# Mutating a minibinder against a polyphosphate kinase-2-related protein

The target was a polyphosphate kinase-2-related domain-containing protein from Actinomycetota, possibly a single domain of a larger protein.

Target sequence: MFTPSSPPVARSASSIASHYEDVVAVRMLGLAPKEVWSRRRAHIVAFERMLVDEGMTLVKVFLNVSKDEQRERLQTRVDDPEKRWKFRHDDLKVRERFDEYLDAYDEVIAETSTHHAPWYVVPADRNWVKAAAVATLLVEALERIDPKLPDSEPGIEGLRVE

The starting design was a minibinder of 72 residues: DDDDDDDDDIDDRIVKRAFQLVADILRRLNPSSGDDDDEYLEYIFDFDDDDDDDKEYTFFHNGGHNLTLIVI

Backbone model:
């Protein structure tokens, strides 16, 4: 019996998710002036438009975990020997700036949510709420891309070729 | 296992139903890709995993259309 070893291709440097990580990190770590990282958000929108025009259906989900729930999850990593390997001291630095990170994501979401690539903010403190919301979004998206077969020409059904 | 055991059972049942609902639709749309899609759904709906890493999943469908889910 195998636990899935890693997410499939989720972290390539050219992926959509990595571009969002980079924009937020550059802002939060002060690695570039505001004009640089704010321009990157427009570049992401254009990149997503290109992918959607090529046939991608794109659903973007921000998992909105409360500050209190984040604390409980971090404390569980520290307390549970089987989960302790997930804990990094940098997690405390991110938590110290929770509101700043949330502001950065709010701005990214507002600027990059478009009709062709919408963002959905999903409450994620409770796993069943997250599951129901994500499943609903996936079902709705899959139903939009389910092509119908073209109607056959009239008179073909049952036709005998002689 | 915790103070609200009945609530945990209900939560698990909802999560499993959400998984199965999406899995059934994916199999209908592309029966030949079932193993790969199930693997993605196991990552997406792994509810014992509190991984904070951003994730990107692509589901392939007939007709050349695909669905990409970004989770941040």
């Amino acid at each position: 019996m195998f636990t899935p070893s890693s997410p499939p291709v989720a972290r390539s440097a050219s992926s959509i998710a990595s571009h969002y990580e980079d924009v937020v990190a550059v802002r939060m770590l002060g690695l570039a002036p505001k004009e640089v990282w704010s321009r990157r958000r427009a570049h992401i929108v254009a990149f997503e438009r290109m992918l959607v025009d090529e046939g991608m259906t794109l659903v973007k989900v921000f998992l909105n975990v409360s500050k209190d729930e984040q604390r409980e999850r971090l404390q569980t990593r520290v307390d549970d020997p089987e989960k302790r390997w997930k804990f990094r001291h940098d997690d405390l630095k991110v938590r110290e700036r929770f509101d700043e990170y949330l502001d950065a994501y709010d701005e990214v979401i507002a600027e990059t949510s478009t009709h062709h690539a919408p963002w959905y903010v999903v409450p994620a403190d409770r796993n069943w709420v997250k599951a129901a919301a994500v499943a609903t979004l996936l079902v709705e998206a899959l139903e939009r891309i389910d092509p119908k077969l073209p109607d056959s020409e009239p008179g073909i059904e049952g036709l005998r070729v002689e | 296992d915790d103070d609200d055991d009945d609530d945990d059972d209900i939560d698990d049942r909802i999560v499993k139903r959400a998984f199965q609902l999406v899995a059934d639709i994916l199999r209908r749309l592309n029966p030949s890709s079932g193993d790969d899609d199930d693997e993605y759904l196991e990552y997406i709906f792994d509810f014992d995993d509190d991984d904070d890493d951003d994730k990107e999943y692509t589901f392939f469908h007939n007709g050349g259309h695909n669905l990409t889910l970004i989770v941040i």

The site on the target combined an exposed strand around T57 to L63, a largely hydrophobic helix face from W128 to I145, a basic patch around R73, R77 and K86, and a helix beginning just after S15. All structures and outcomes here were computed, and none was measured by experiment. Each mutant was compared with the parent sequence, meaning the best design up to that point, and mutated positions always refer to the binder.

## F to W at position 45, E to A at position 56

Consider F to W at position 45 with E to A at position 56, which lowered predicted affinity relative to the parent sequence. F45, in the binder's second helix, had packed against target A131 and A135, whereas tryptophan found no stable contact. E56, in its first strand, had hydrogen-bonded to target S15 and the backbone of I16 and A17. Alanine cannot make such bonds and only touched target A13. Either loss could have been responsible.

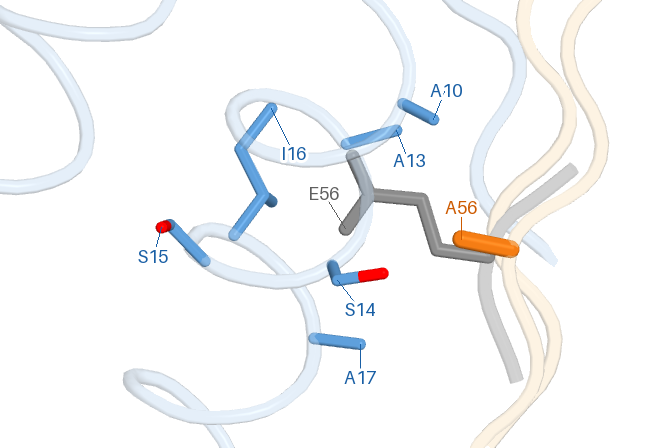
E to A at position 56 near target A13, S15, I16 and A17, with the old side chain gray, the new one orange and target residues blue. In every panel, a dashed line is a polar contact in that particular model; some don't hold up in repeat predictions, and the text doesn't count them.

## L to R at position 26, L to E at position 67

With L to R at position 26 and L to E at position 67, predicted affinity worsened greatly. Both leucines, in the binder's first helix and second strand respectively, had rested on target L142, and L67 also met target T57 and A141. The mutant could not be placed with confidence, plausibly because this hydrophobic patch could not accommodate charges.

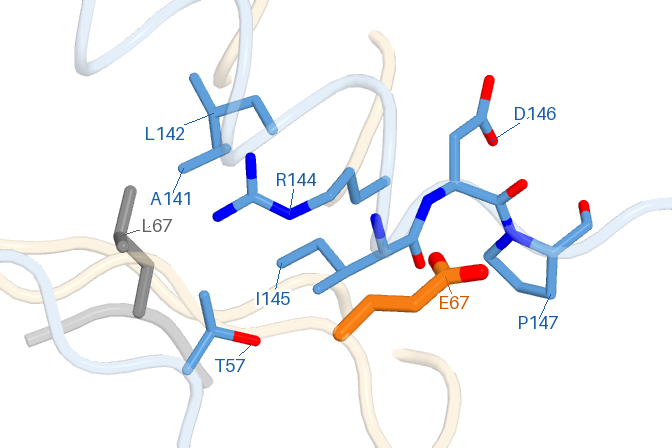
L to E at position 67, overlaid on the earlier pose beside target T57, A141 and L142.

## A to V at position 18, L to N at position 29

The computed effect on binding of A to V at position 18 and L to N at position 29, both in the first helix, was unfavorable. Valine kept alanine's contact with target A131, but asparagine left target L142 and only grazed D146. The helix also lost packing against target V139 and L138, suggesting that it sat less snugly.

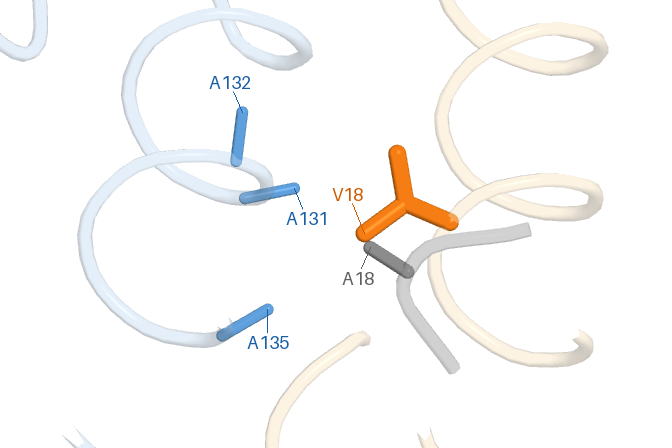
A to V at position 18 beside target A131, A132 and A135.

## D to Y at position 46, N to S at position 66

For D to Y at position 46 with N to S at position 66, modelled binding improved, and this mutant became the parent sequence. S66, in the second strand, kept its backbone hydrogen bond to target T57 and added another to G55. Position 46 had no lasting target contact before or after, but neighboring binder I44 and F45 gained backbone hydrogen bonds to target K130 and N127. Either region may have supplied the gain.

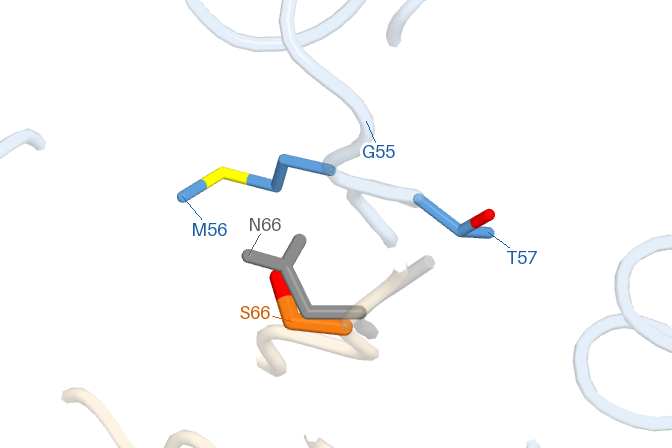
N to S at position 66 alongside target G55, M56 and T57.

## L to M at position 69, V to R at position 71

Consider L to M at position 69 with V to R at position 71, which sharply lowered predicted affinity. On the second strand, methionine kept target V61 but traded V59 and L138 for V134. Arginine still touched target L63, bringing a charge to a nonpolar spot. The backbone bonds from binder I44 and F45 disappeared, so the pair may have unsettled the second helix too.

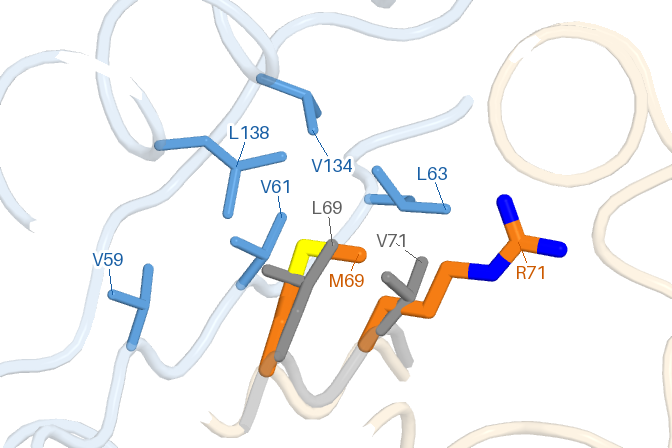
L to M at position 69 and V to R at position 71 among target V59, V61, L63, V134 and L138.

## L to M at position 41, E to L at position 56

With L to M at position 41 and E to L at position 56, predicted affinity worsened greatly. L41, in the second helix, had only brushed target L138, and neither new residue held a target contact. The binder shifted, perhaps because leucine could not replace the hydrogen bonds that glutamate made around target S15.

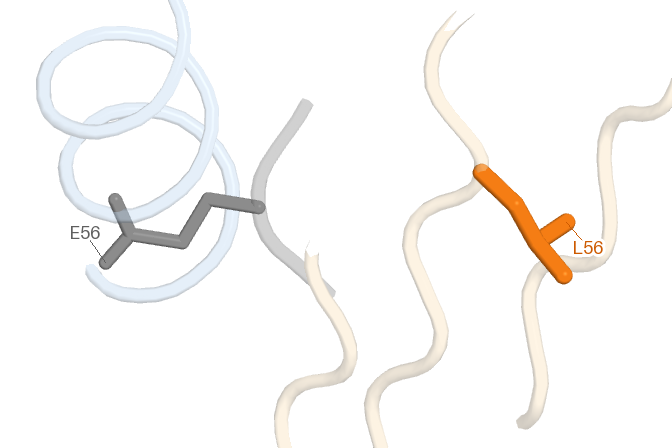
E to L at position 56, with the old binder overlaid on the new pose and no target residue near enough to draw.

## L to Q at position 41, D to E at position 54

The computed effect on binding of L to Q at position 41 and D to E at position 54 was strongly unfavorable. Glutamine lost the faint contact with target L138. In the binder's acidic loop, D54 already lay near the like-charged target E21, and the longer glutamate pressed against it and A17. Repulsion may have contributed, although both mutants that replaced L41 fared badly, so that leucine may have supported the binder's fold.

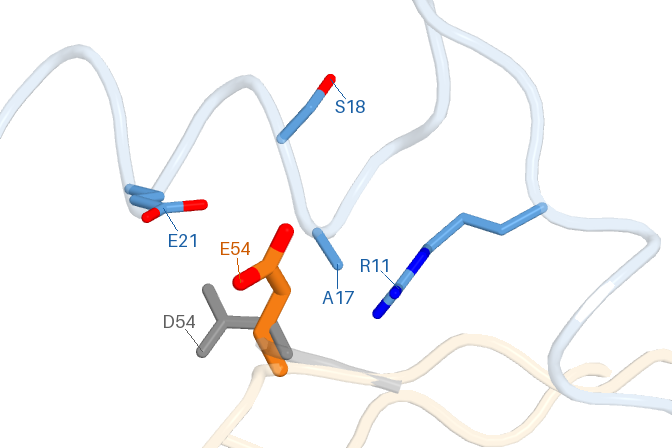
D to E at position 54 near target A17 and E21.

## I to L at position 25, Y to F at position 40

For I to L at position 25 with Y to F at position 40, modelled binding improved, and both mutations were carried forward. L25, in the first helix, covered target V139 and L142 as isoleucine had, while position 40 had no stable target contact with either ring. Binder D48, E56 and F60 gained packing on target N127, I16 and L142 respectively, suggesting a subtle overall adjustment.

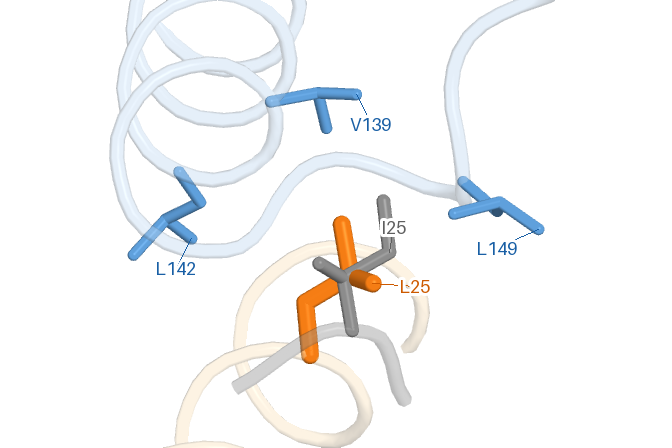
I to L at position 25 beside target V139 and L142.

## I to V at position 14, F to Y at position 59

Consider I to V at position 14 with F to Y at position 59, which lowered predicted affinity. The smaller V14, in the first helix, still met target W128. In the first strand, F59 had skimmed target L138, whereas tyrosine packed on L142. Binder F60 lost target L142 and I145, so the tyrosine may have displaced a useful neighbor.

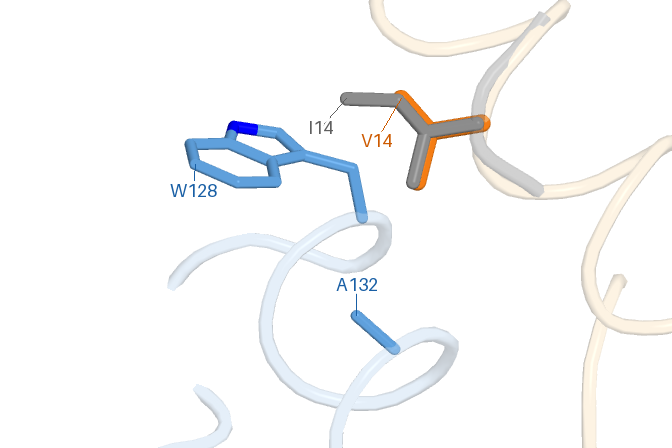
I to V at position 14 next to target W128 and A132.

## I to V at position 70, I to L at position 72

With I to V at position 70 and I to L at position 72, predicted affinity was roughly maintained, and the parent sequence stayed. V70 lost target L58, and L72 exchanged target F62 for A17 while keeping Y20, Y105 and W119. Both retained their backbone pairing with the target strand, which probably explained the tolerance.

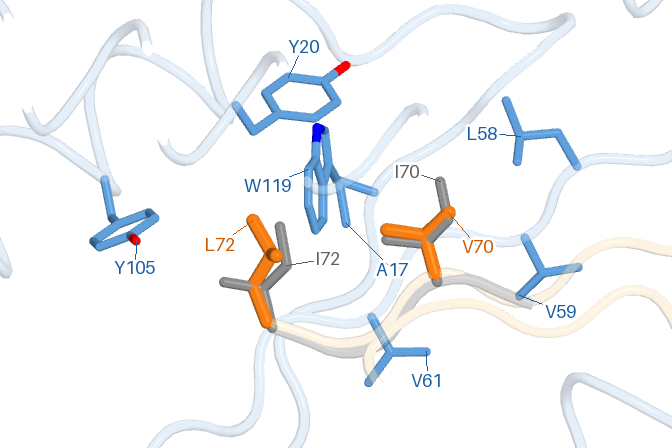
I to V at position 70 and I to L at position 72 among target A17, Y20, L58, Y105 and W119.

## L to H at position 29, S to R at position 33, I to L at position 44

The computed effect on binding of L to H at position 29, S to R at position 33 and I to L at position 44 was favorable, making this the parent sequence. Histidine preserved leucine's packing on target L142 and D146, and its polar ring may have suited that partly charged edge. Loop position 33 stayed clear of the target, and L44 kept the backbone bond to target K130. Binder D51 gained a salt bridge to target R73 and packing on L63 and K130, but no single mutation could be credited.

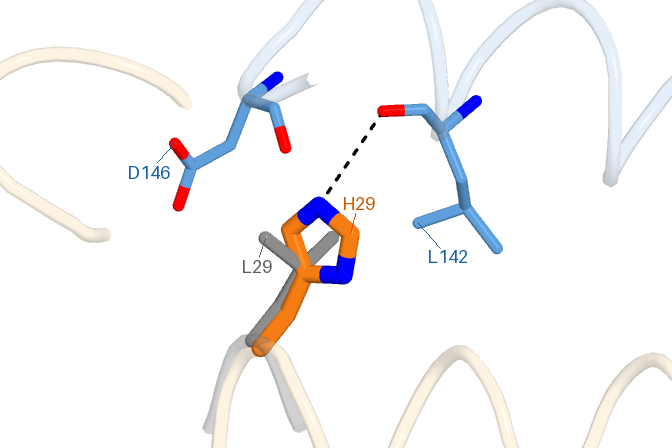
L to H at position 29 beside target L142 and D146.

## D to Q at position 5, E to T at position 56

For D to Q at position 5 with E to T at position 56, modelled binding deteriorated. Position 5, early in the first helix, had no stable target contact either way. Threonine touched target S14 but gave up glutamate's hydrogen bonds, probably for lack of reach. Binder D51 also lost its new contacts.

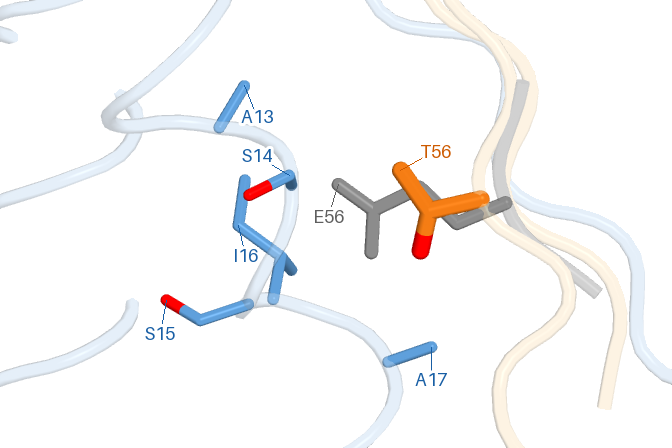
E to T at position 56 near target S14, S15, I16 and A17.

## D to P at position 11, L to V at position 69, V to F at position 71

Consider D to P at position 11, L to V at position 69 and V to F at position 71, which together lowered predicted affinity. P11, in the first helix, still lay against target W128. V69 kept target L138 but lost V59, while F71 spread from target L63 to V61 and V134. The extra packing apparently did not offset the losses, which included salt bridges from binder D49 and D51 to target K86 and R73.

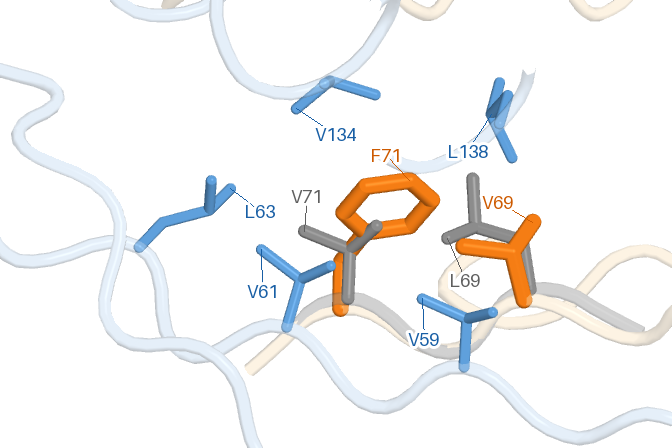
L to V at position 69 and V to F at position 71 among target V59, V61, L63, V134 and L138.

## D to N at position 1, I to V at position 70

With D to N at position 1 and I to V at position 70, predicted affinity was essentially maintained, and neither mutation was kept. The binder's first residue had no lasting target contact in either form. V70 again lost target L58 but held I16, A17, K60 and the backbone pairing, so isoleucine's extra methyl group seemed dispensable.

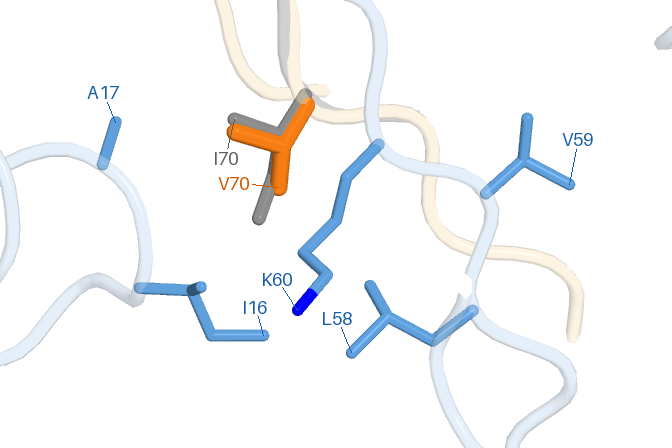
I to V at position 70 beside target I16, A17, L58 and K60.

## D to N at position 1, E to T at position 56

The computed effect on binding of D to N at position 1 and E to T at position 56 was unfavorable. Threonine only skirted target A13, S14, I16 and A17, without glutamate's hydrogen bonds, and binder D49 lost its salt bridge to target K86. Since N1 made no contact and had just been tolerated, position 56 was the likely cause.

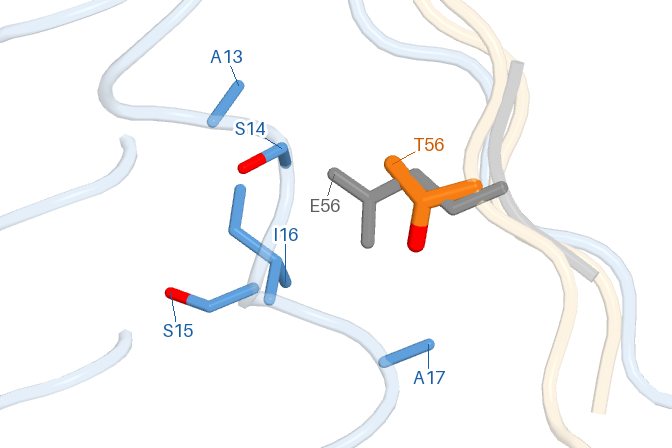
E to T at position 56 facing target A13 through A17.

## D to N at position 1, E to T at position 56, L to V at position 69

For D to N at position 1, E to T at position 56 and L to V at position 69, modelled binding deteriorated. Threonine this time bonded to the backbone of target A17, but not to S15 or I16. V69 hardly reached target V59 and L138, suggesting it was too short, although its own cost was not isolated.

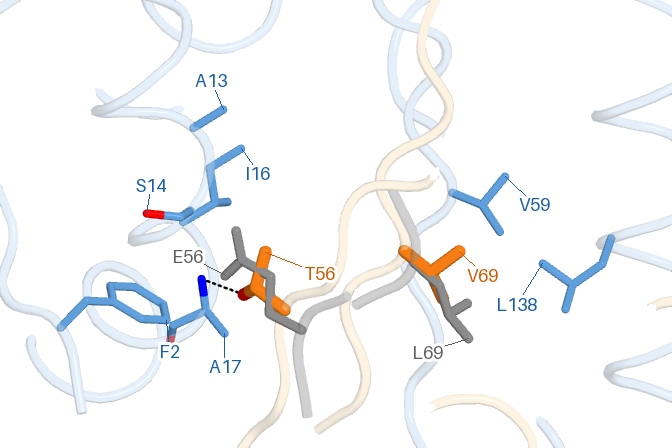
E to T at position 56 and L to V at position 69 with target S14, A17, V59 and L138.

## L to R at position 21, E to A at position 39, G to P at position 63

Consider L to R at position 21, E to A at position 39 and G to P at position 63, which sharply lowered predicted affinity. R21, in the first helix, still touched target V139, and the other positions had no stable target contact before or after. Yet the binder shifted, and its acidic loop lost contacts with target N127, R77 and K86. Local contacts did not explain this, though proline may have strained the turn between the binder's strands.

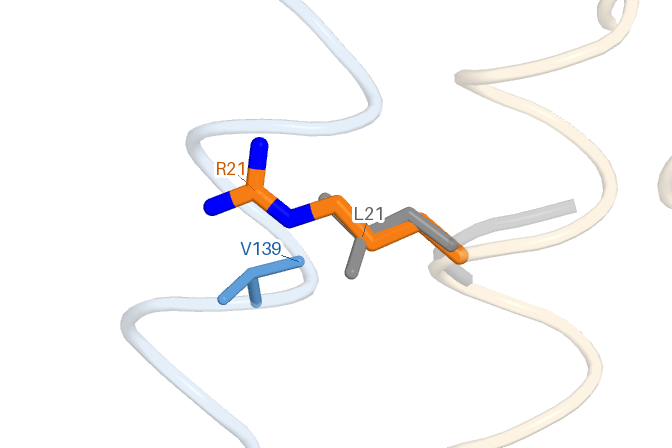
L to R at position 21 beside target V139.

## D to P at position 11, L to R at position 21, E to T at position 56

With D to P at position 11, L to R at position 21 and E to T at position 56, predicted affinity worsened. P11 stayed on target W128, and R21 kept target V139 while adding a salt bridge to E143. That bridge apparently could not compensate for threonine's missing hydrogen bonds and the lost contacts of binder D51.

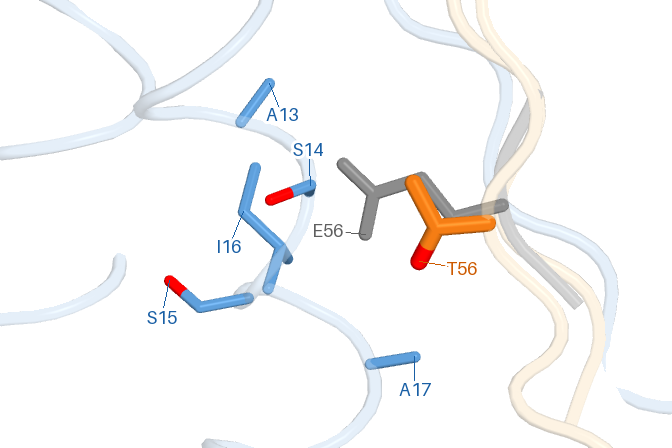
E to T at position 56 opposite target S14, S15, I16 and A17.

## The best design and what the target wanted

The best design carried I to L at position 25, L to H at 29, S to R at 33, Y to F at 40, I to L at 44, D to Y at 46 and N to S at 66. Its predicted binding was far better than that of the starting design, and its interface was modelled with confidence.

Final sequence: DDDDDDDDDIDDRIVKRAFQLVADLLRRHNPSRGDDDDEFLEYLFYFDDDDDDDKEYTFFHNGGHSLTLIVI

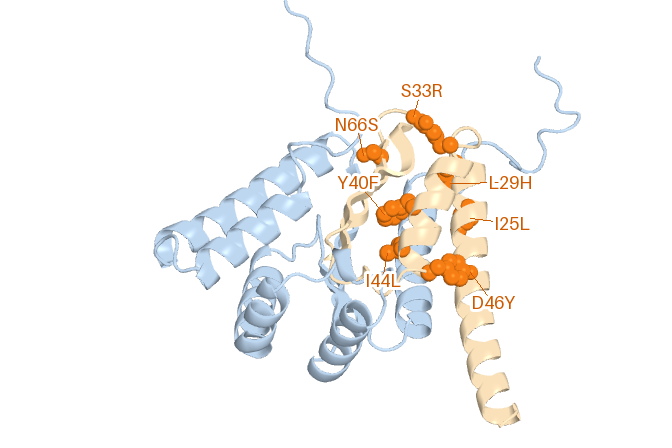
The final complex, with the target pale blue, the binder pale orange and side chains that differ from the start as orange spheres.

The predictions favored a binder strand, positions 66 to 72, pairing with the target backbone from G55 to L63. It did best with leucines at 67 and 69 and valine at 71, while 70 and 72 tolerated similar aliphatic residues. The target's helix face was best covered by nonpolar side chains at binder positions 14, 15, 18, 21, 22, 25, 26, 45, 59 and 60, with histidine fitting its edge at 29.

Among polar contacts, the predictions favored aspartates at binder positions 49 to 52 against target R73, R77, K86 and K130. They also favored glutamate at 56, whose carboxylate probably capped the target helix starting at I16; every mutant replacing it fared worse.

The changes to avoid, mostly inferred from combined mutations, were charges at binder positions 26, 67 and 71, a longer acid at 54 beside target E21, replacement of binder L41, and proline at 63.